Target, a GAF domain-containing protein from Atopobiaceae (possibly just one domain of it): MAEKVDYSLVAEQLKELAEGDERWLPALSNAAALIWDQVSDINWVGFYLVDGADDQSLVLGPFQGRVACTSIPFGSGVCGTAAREDAAQLVPDVHAFPGHIACDSASKSEVVVPLHRQLSDGSQQVVGVLDCDSPEKARFTECDLRGFRLLASVIEESVALVPYR

Starting binder, a nanobody numbered sequentially rather than by an antibody scheme: EVQLVESGGGTVQPGGSLRLSCEVSGTIYSIYLAGWDRQAPGKQRELVATISRRGFTNYADSVKGRFAISRDKDKNTVYLEMNNLKPEDTAVYYCDVMEYDPTTGEFEDSWGQGTQVTVSS

The two are predicted to dock like this:
Amino acid sequence: MAEKVDYSLVAEQLKELAEGDERWLPALSNAAALIWDQVSDINWVGFYLVDGADDQSLVLGPFQGRVACTSIPFGSGVCGTAAREDAAQLVPDVHAFPGHIACDSASKSEVVVPLHRQLSDGSQQVVGVLDCDSPEKARFTECDLRGFRLLASVIEESVALVPYR
Amino acid sequence: EVQLVESGGGTVQPGGSLRLSCEVSGTIYSIYLAGWDRQAPGKQRELVATISRRGFTNYADSVKGRFAISRDKDKNTVYLEMNNLKPEDTAVYYCDVMEYDPTTGEFEDSWGQGTQVTVSS
């Protein structure tokens, strides 16, 4: 019996965990585990972080699911597009997405939300993405996107996000 | 426990601009995420823009570069500046806030009643 996802409740739990330990590795590891446990009908959830050495690619961070691509250039695939455009991506069919990268052939739909840090001049910088895949087409709706935006905002506010080094 | 009042909607020609305002009042704890959704006739509600407590913004691809979300913390007001408007931007625009209540430890979602934006030649 599948239940609708209560993103407010997930956000409450995530906020408490991240405030307990704001370091990105433990915080994002627990975030992935929490989302994995609470969001039904998914086959992958995790993070990519901007590569601090070149600023034009993403490096695999903490995740739940099967093995994944370890590096994704900006503009490649759904994650790379979200990072380059600094815009969320809600993809009902990954195989119809221009430039799709098939890291896991079982994935059919995907939602990706950018993650930011604030620089000393007050501007925002993309430092990564939160990515979630499903083996079902059109698994994610605008309600799910709003939910993932809330989770991303909790992460941005509570976790010491930095580019991967 | 909060009330949201949208204003600034109206009719404009293609290429025009509008500024939407969402005034938040009542018992306000901490606005963690604020945003604008829109719903065009016959379409599903669509997330347009969000702004976090610390000012991180995010936009739908369809409006990135044309729309700008901001807020005035002193007035508890959220703005959406819409530039270079197109007929496809015609919709009812809804303001929303996700508030964190530290006394209960809960997030609570609140929505405005909407304001109509019409882009017509």

The target's site spans a helix bearing Ser8, Glu12 and Lys15, a helical stretch from Glu142 to Glu157, strand residues around His116 and Gln124, and a loop from Asp86 to Ala88. All structures and binding effects here come from prediction, not laboratory measurement. Edited residues always belong to the binder, and the residues they contact belong to the target.

## Variant 1

Q: In CDR2, Arg54 forms a salt bridge with Glu157 and hydrogen-bonds to Glu156's backbone. Asn58 bonds to Ala88's backbone and rests against Arg149. What follows from changing arginine 54 to leucine and asparagine 58 to lysine?

A: The variant is a far poorer predicted binder than the start, with no reliable placement on the target. Leucine cannot replace arginine's polar bonds, but either edit could be responsible.

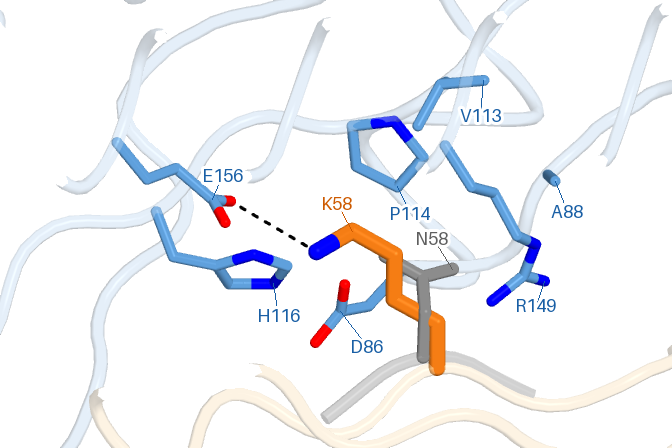
Asparagine 58 to lysine near target Ala88 and Arg149, with the old side chain gray, the new one orange and target residues blue. The close-ups each come from a single predicted structure, whose polar contacts are dashed; the text goes by what most predictions agree on, which may be fewer bonds.

## Variant 2

Q: Gly105 in CDR3 only grazes Glu12. What does glycine 105 to arginine do?

A: Predicted binding is essentially unchanged, so glycine stays. The arginine pairs with Glu16, and binder Tyr32 gains a hydrogen bond to Lys15. A salt bridge at the rim may add little because water competes for both charges.

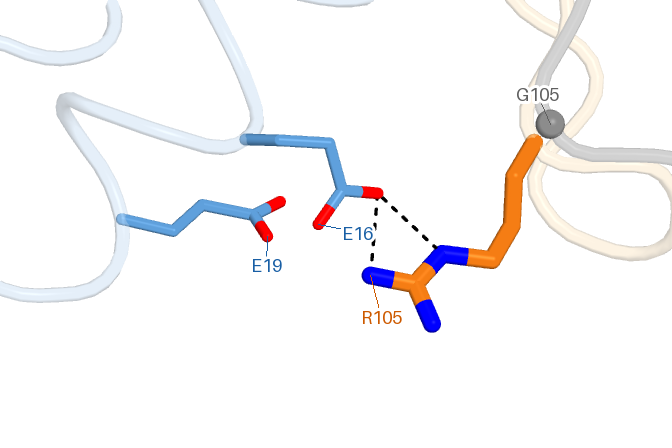
Glycine 105 to arginine, with target Glu16 and Glu19.

## Variant 3

Q: Met98 in CDR3 lies against Leu150. How does methionine 98 to phenylalanine fare?

A: The edit is computed to be favorable and is kept. The ring reaches Arg146 as well as Leu150, probably covering the helix more fully. Binder Asp96 also gains a salt bridge with Arg146, and binder Arg54 a bond to Glu157's backbone.

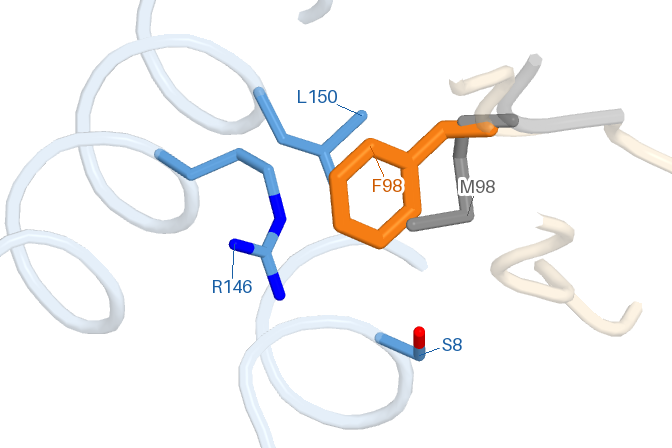
Methionine 98 to phenylalanine, with target Arg146 and Leu150.

## Variant 4

Q: Leu33 in CDR1 nestles against Arg149 and Leu150. What about leucine 33 to isoleucine?

A: This gives a poorer predicted binder than the best design so far. Isoleucine keeps Arg149 but trades Leu150 for Ser153. Branching closer to the backbone seems to cost a useful hydrophobic contact.

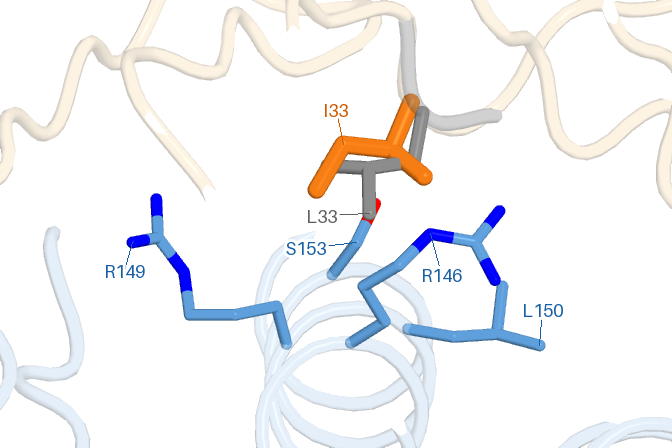
Leucine 33 to isoleucine, with target Arg149, Leu150 and Ser153.

## Variant 5

Q: Phe98 covers Arg146 and Leu150. What happens with phenylalanine 98 to leucine?

A: The edit is computed to be strongly unfavorable. Leucine touches Leu150 but misses Arg146. Binder Leu33 loses Leu150, and binder Lys64 its bonds to the Glu85 and Asp86 backbones. Hydrophobicity without the ring's reach appears insufficient.

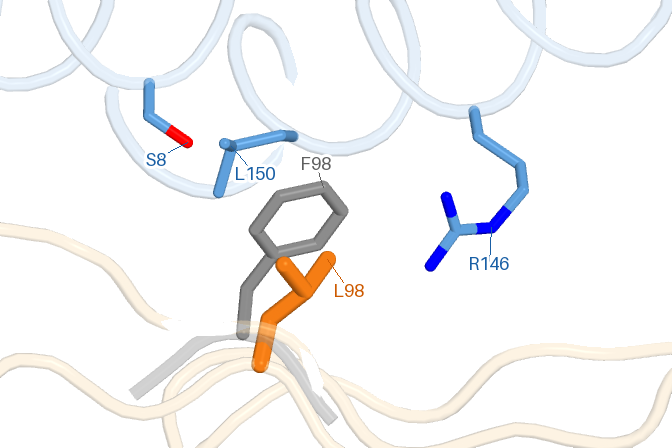
Phenylalanine 98 to leucine, with target Arg146 and Leu150.

## Variant 6

Q: Tyr32 in CDR1 sits against Lys15, Val154 and Glu157. What is the effect of tyrosine 32 to arginine?

A: A much poorer predicted binder results, with no dependable bound structure. Arginine could in principle pair with Glu157, but it probably covers Val154 badly and brings positive charge near Lys15.

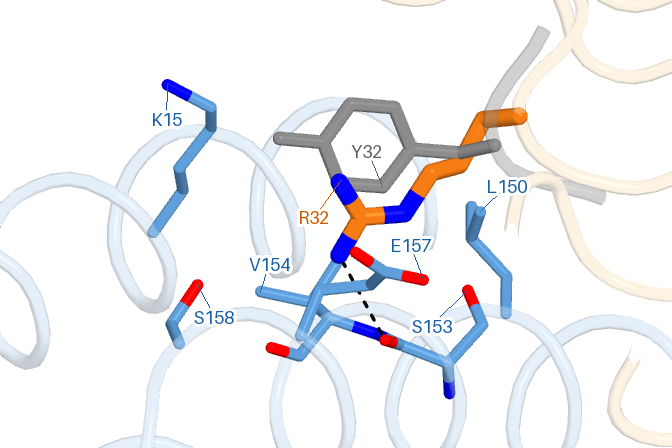
Tyrosine 32 to arginine, with target Lys15, Val154 and Glu157.

## Variant 7

Q: Tyr32 has those same partners, and Asn58 bonds to Ala88's backbone. How do tyrosine 32 to lysine and asparagine 58 to threonine fare together?

A: The pair is computed to be highly unfavorable, and the binder's position is again uncertain. This echoes arginine at 32, though the threonine may contribute.

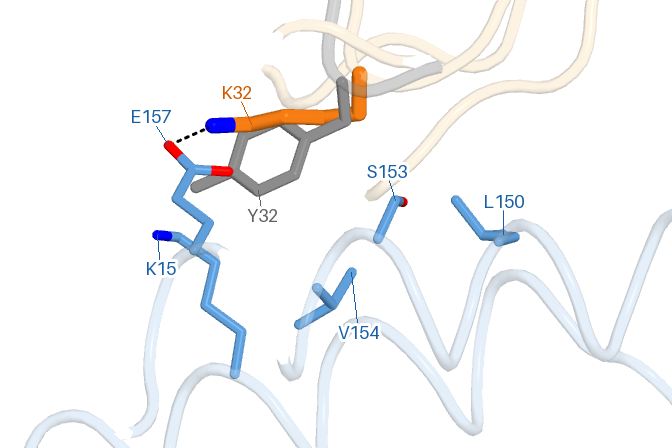
Tyrosine 32 to lysine, with target Lys15, Val154 and Glu157.

## Variant 8

Q: Arg54 holds Glu157 and the adjoining backbone, while Phe98 covers Arg146 and Leu150. What comes of arginine 54 to asparagine with phenylalanine 98 to methionine?

A: The variant is a poorer predicted binder. Asn54 offers a hydrogen bond to Glu157 but no salt bridge, and Met98 touches only Leu150. Undoing variant 3 could explain the decline, so asparagine's share is unclear.

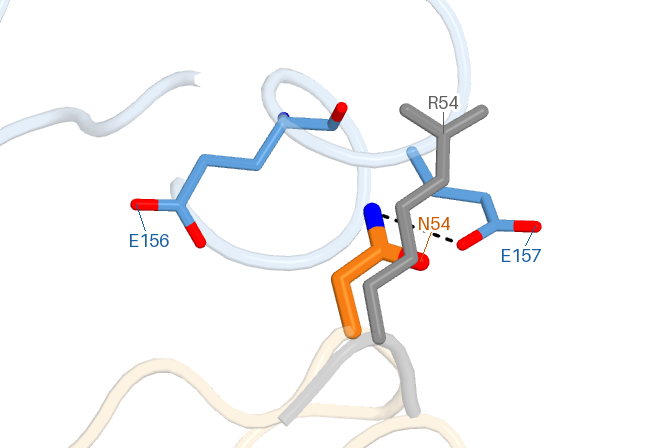
Arginine 54 to asparagine, with target Glu156 and Glu157.

## Variant 9

Q: Thr50 in CDR2 hydrogen-bonds to Arg149. What does threonine 50 to proline bring?

A: It is computed to be very unfavorable. Proline touches Arg149 without bonding to it, and binder Lys64 loses its bond to Asp86's backbone. Besides lacking a hydroxyl, proline may distort the binder's strand.

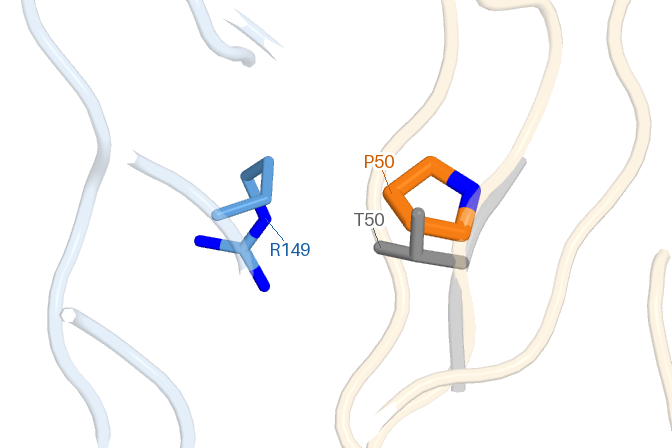
Threonine 50 to proline, with target Arg149.

## Variant 10

Q: Tyr32 still contacts Lys15, Val154 and Glu157. What about tyrosine 32 to asparagine?

A: The result is a poorer predicted binder. Asparagine hydrogen-bonds to Ser153 but gives up the ring's packing. Together with the charged replacements, this suggests the position benefits from a broad aromatic surface.

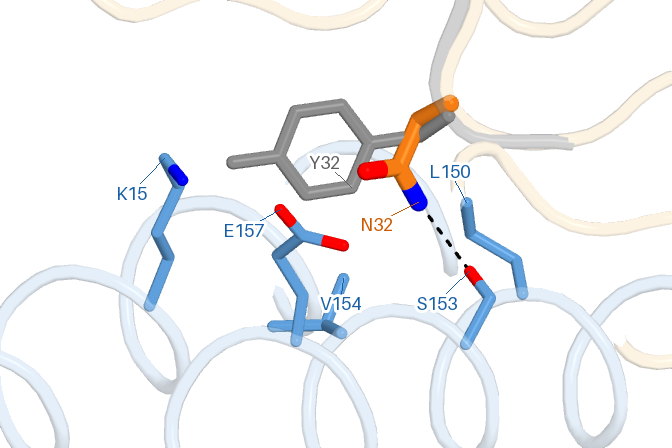
Tyrosine 32 to asparagine, with target Lys15, Ser153, Val154 and Glu157.

## Variant 11

Q: Phe56 in CDR2 touches His116, Arg117, Gln118, Gln124 and Glu156. Asp96 in CDR3 pairs with Arg146. What follows from phenylalanine 56 to tyrosine and aspartate 96 to glycine?

A: Together they are computed to be unfavorable. Tyr56 shifts toward the loop, bonding to Asp86 and Ala87. Gly96 has no lasting contact, and binder Leu47 leaves Leu145. Either the displaced ring or the lost salt bridge might be the cause.

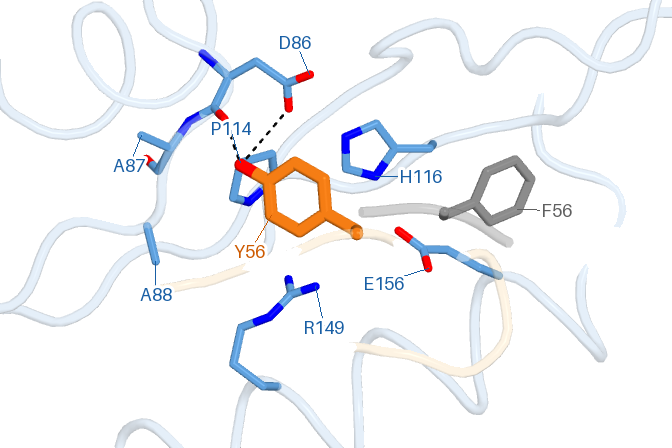
Phenylalanine 56 to tyrosine, with target Asp86, Ala87 and His116.

## Variant 12

Q: Asn58 bonds to Ala88's backbone, and Tyr100 in CDR3 leans on Lys15. How do asparagine 58 to lysine and tyrosine 100 to phenylalanine fare?

A: They make a poorer predicted binder. Phe100 retains Lys15. Lys58 leaves Ala88, reaches Val113, His116 and Arg149, and pairs with Glu156, while binder Arg54 loses its salt bridge with Glu157. Lysine may disturb its neighbors, though neither edit is tested alone.

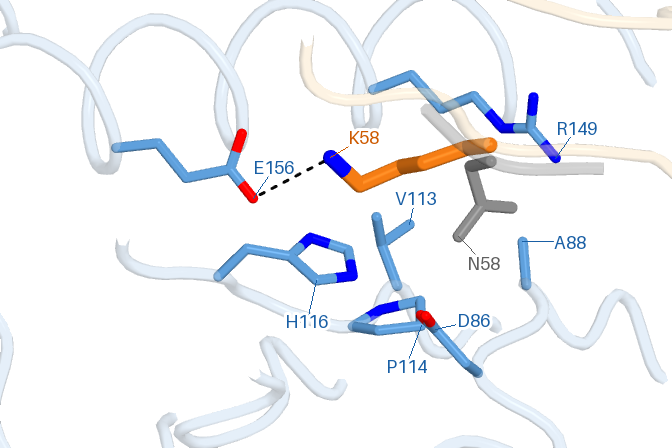
Asparagine 58 to lysine, with target Ala88, His116 and Glu156.

## Variant 13

Q: Arg53 in CDR2 forms a salt bridge with Glu157, and Asn58 bonds to Ala88. What happens with arginine 53 to glycine and asparagine 58 to lysine?

A: The combination is computed to be strongly unfavorable. Gly53 merely brushes Ser153, and Lys58 now pairs with Asp86. That pairing apparently cannot offset the lost Glu157 and Ala88 contacts, but the edits' effects cannot be separated.

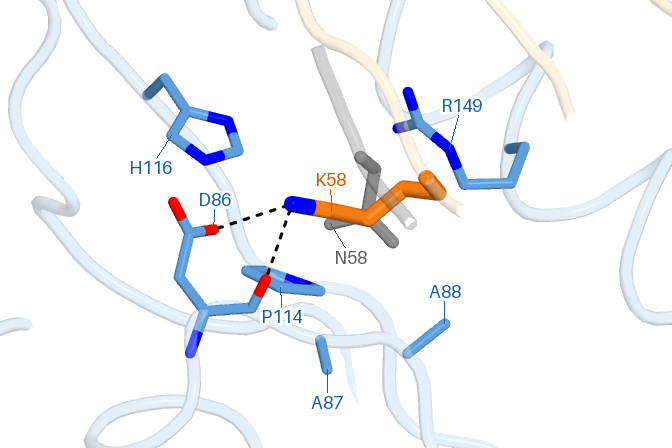
Asparagine 58 to lysine, with target Asp86, Pro114 and Arg149.

## Variant 14

Q: Phe56 spreads across His116, Arg117, Gln118, Gln124 and Glu156. What does phenylalanine 56 to valine do?

A: The variant is a far better predicted binder and becomes the best design so far. Valine keeps only His116 and Gln124, and binder Arg54 and Lys64 lose some bonds to the target's backbone. Contacts alone do not explain the gain. Perhaps the ring crowds this spot, or valine suits the binder's local backbone.

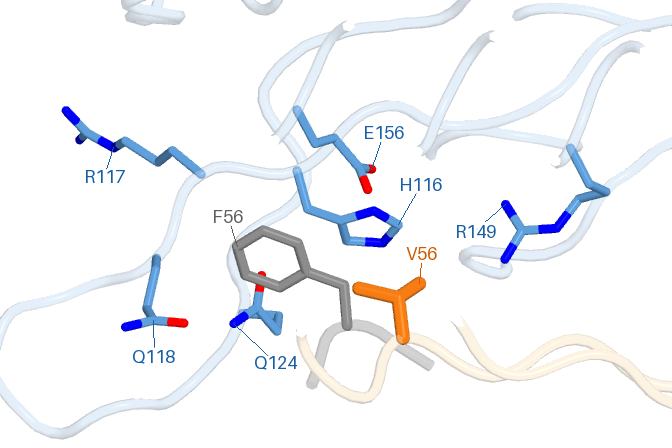
Phenylalanine 56 to valine, with target His116, Gln118 and Gln124.

## Variant 15

Q: Phe98 lies over Arg146 and Leu150. What is the effect of phenylalanine 98 to aspartate?

A: This is a much poorer predicted binder. Aspartate forms a salt bridge with Arg146, but binder Trp111 loses its contact with that arginine. Placing a charge against Leu150 probably costs more than the pairing returns.

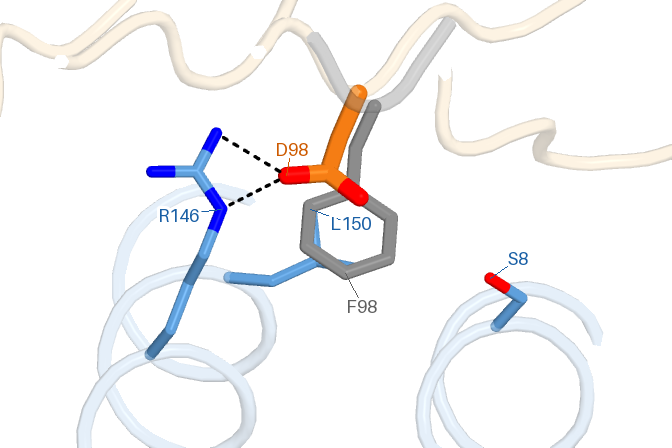
Phenylalanine 98 to aspartate, with target Arg146 and Leu150.

## Variant 16

Q: Val56 touches His116 and Gln124. How does valine 56 to tyrosine fare?

A: The edit is computed to be unfavorable. Tyr56 keeps His116 and adds a backbone hydrogen bond with Arg149, but loses Gln124, which bonds to binder Arg54 instead. Both aromatics trail valine, suggesting that a compact side chain fits better.

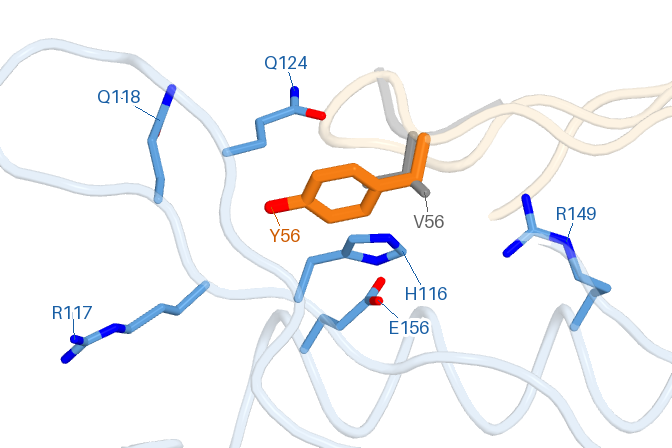
Valine 56 to tyrosine, with target His116, Gln124 and Arg149.

## Variant 17

Q: Arg54 pairs with Glu157 and bonds to Glu156's backbone. What comes of arginine 54 to lysine?

A: Lysine yields a poorer predicted binder. It touches Glu157 and gains a backbone hydrogen bond with Gln124, but loses both of arginine's polar links. Arginine's longer, forked tip probably matters beyond its charge.

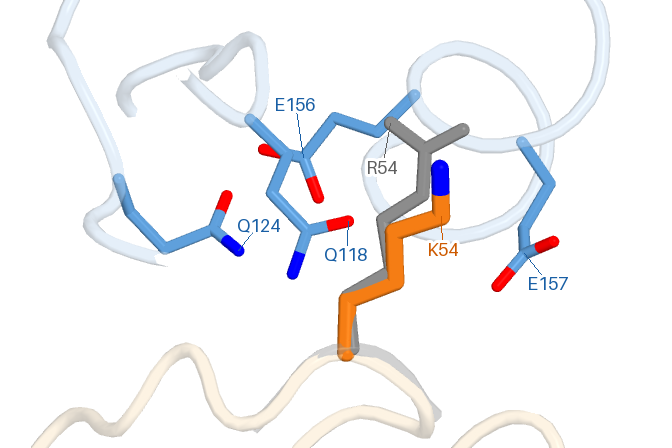
Arginine 54 to lysine, with target Gln124, Glu156 and Glu157.

## Variant 18

Q: Asn58 bonds to Ala88's backbone and rests on Arg149, while Asp109 in CDR3 pairs with Arg146. What follows from asparagine 58 to aspartate and aspartate 109 to histidine?

A: The pair is computed to be favorable, and both edits are kept. Asp58 preserves asparagine's contacts and also nestles against Ala88. His109 gives up the salt bridge, only skimming Ser8 and Arg146, while binder Leu33 gains contact with Arg146. Negative charge near Arg149 may help, but neither edit can be credited alone.

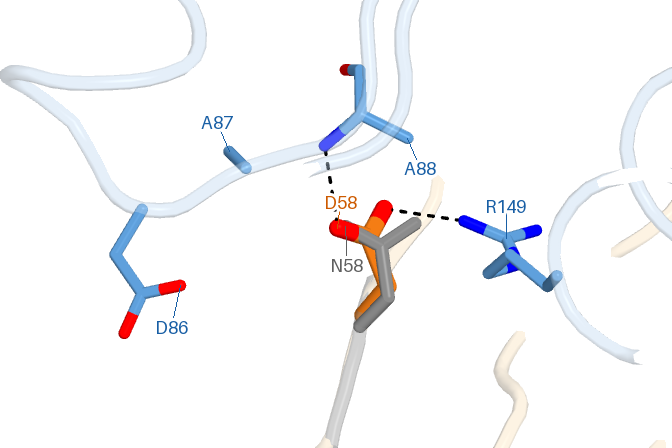
Asparagine 58 to aspartate, with target Ala88 and Arg149.

## What the target wants

Variant 18 is the best overall, carrying methionine 98 to phenylalanine, phenylalanine 56 to valine, asparagine 58 to aspartate and aspartate 109 to histidine. It is a far better predicted binder than the start, and its interface is modelled with confidence.

Final sequence: EVQLVESGGGTVQPGGSLRLSCEVSGTIYSIYLAGWDRQAPGKQRELVATISRRGVTDYADSVKGRFAISRDKDKNTVYLEMNNLKPEDTAVYYCDVFEYDPTTGEFEHSWGQGTQVTVSS

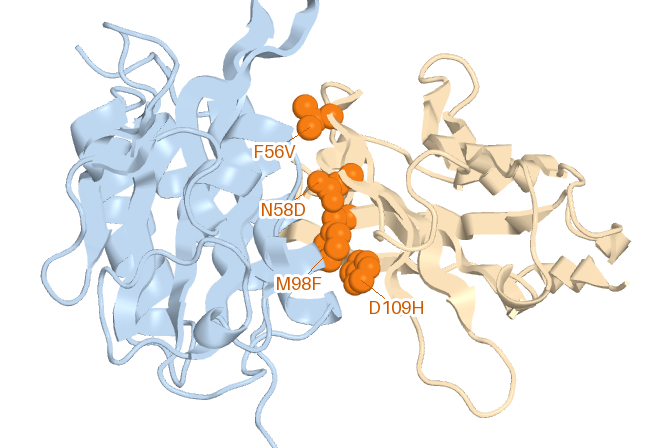
The final complex, with the target pale blue, the binder pale orange and side chains that differ from the start as orange spheres.

The predictions favor hydrophobic cover over target Leu150 and Val154, supplied by binder Leu33 and the rings of Tyr32 and Phe98. Binder Phe107, never edited, bridges this patch and the helix bearing target Lys15. Unedited framework residues contribute too: binder Asp37 and Trp111 meet target Arg146, and Leu47 meets target Glu142 and Leu145.

Around this core, the predictions favor arginine at binder position 54 facing target Glu157, a hydroxyl at 50 for target Arg149, and compact valine at 56 against target His116 and Gln124. Binder Arg53 beside target Glu157 and Asp58 beside target Ala88 also appear suitable, though they are only ever edited in combinations.

They argue against replacing the rings at binder positions 32 and 98 with smaller or charged side chains, and against isoleucine at 33, proline at 50, lysine at 54, aromatics at 56 and, less certainly, lysine at 58. No variant whose edited residue gains a salt bridge is a better predicted binder, so shape and packing appear to matter more here than added charge pairs.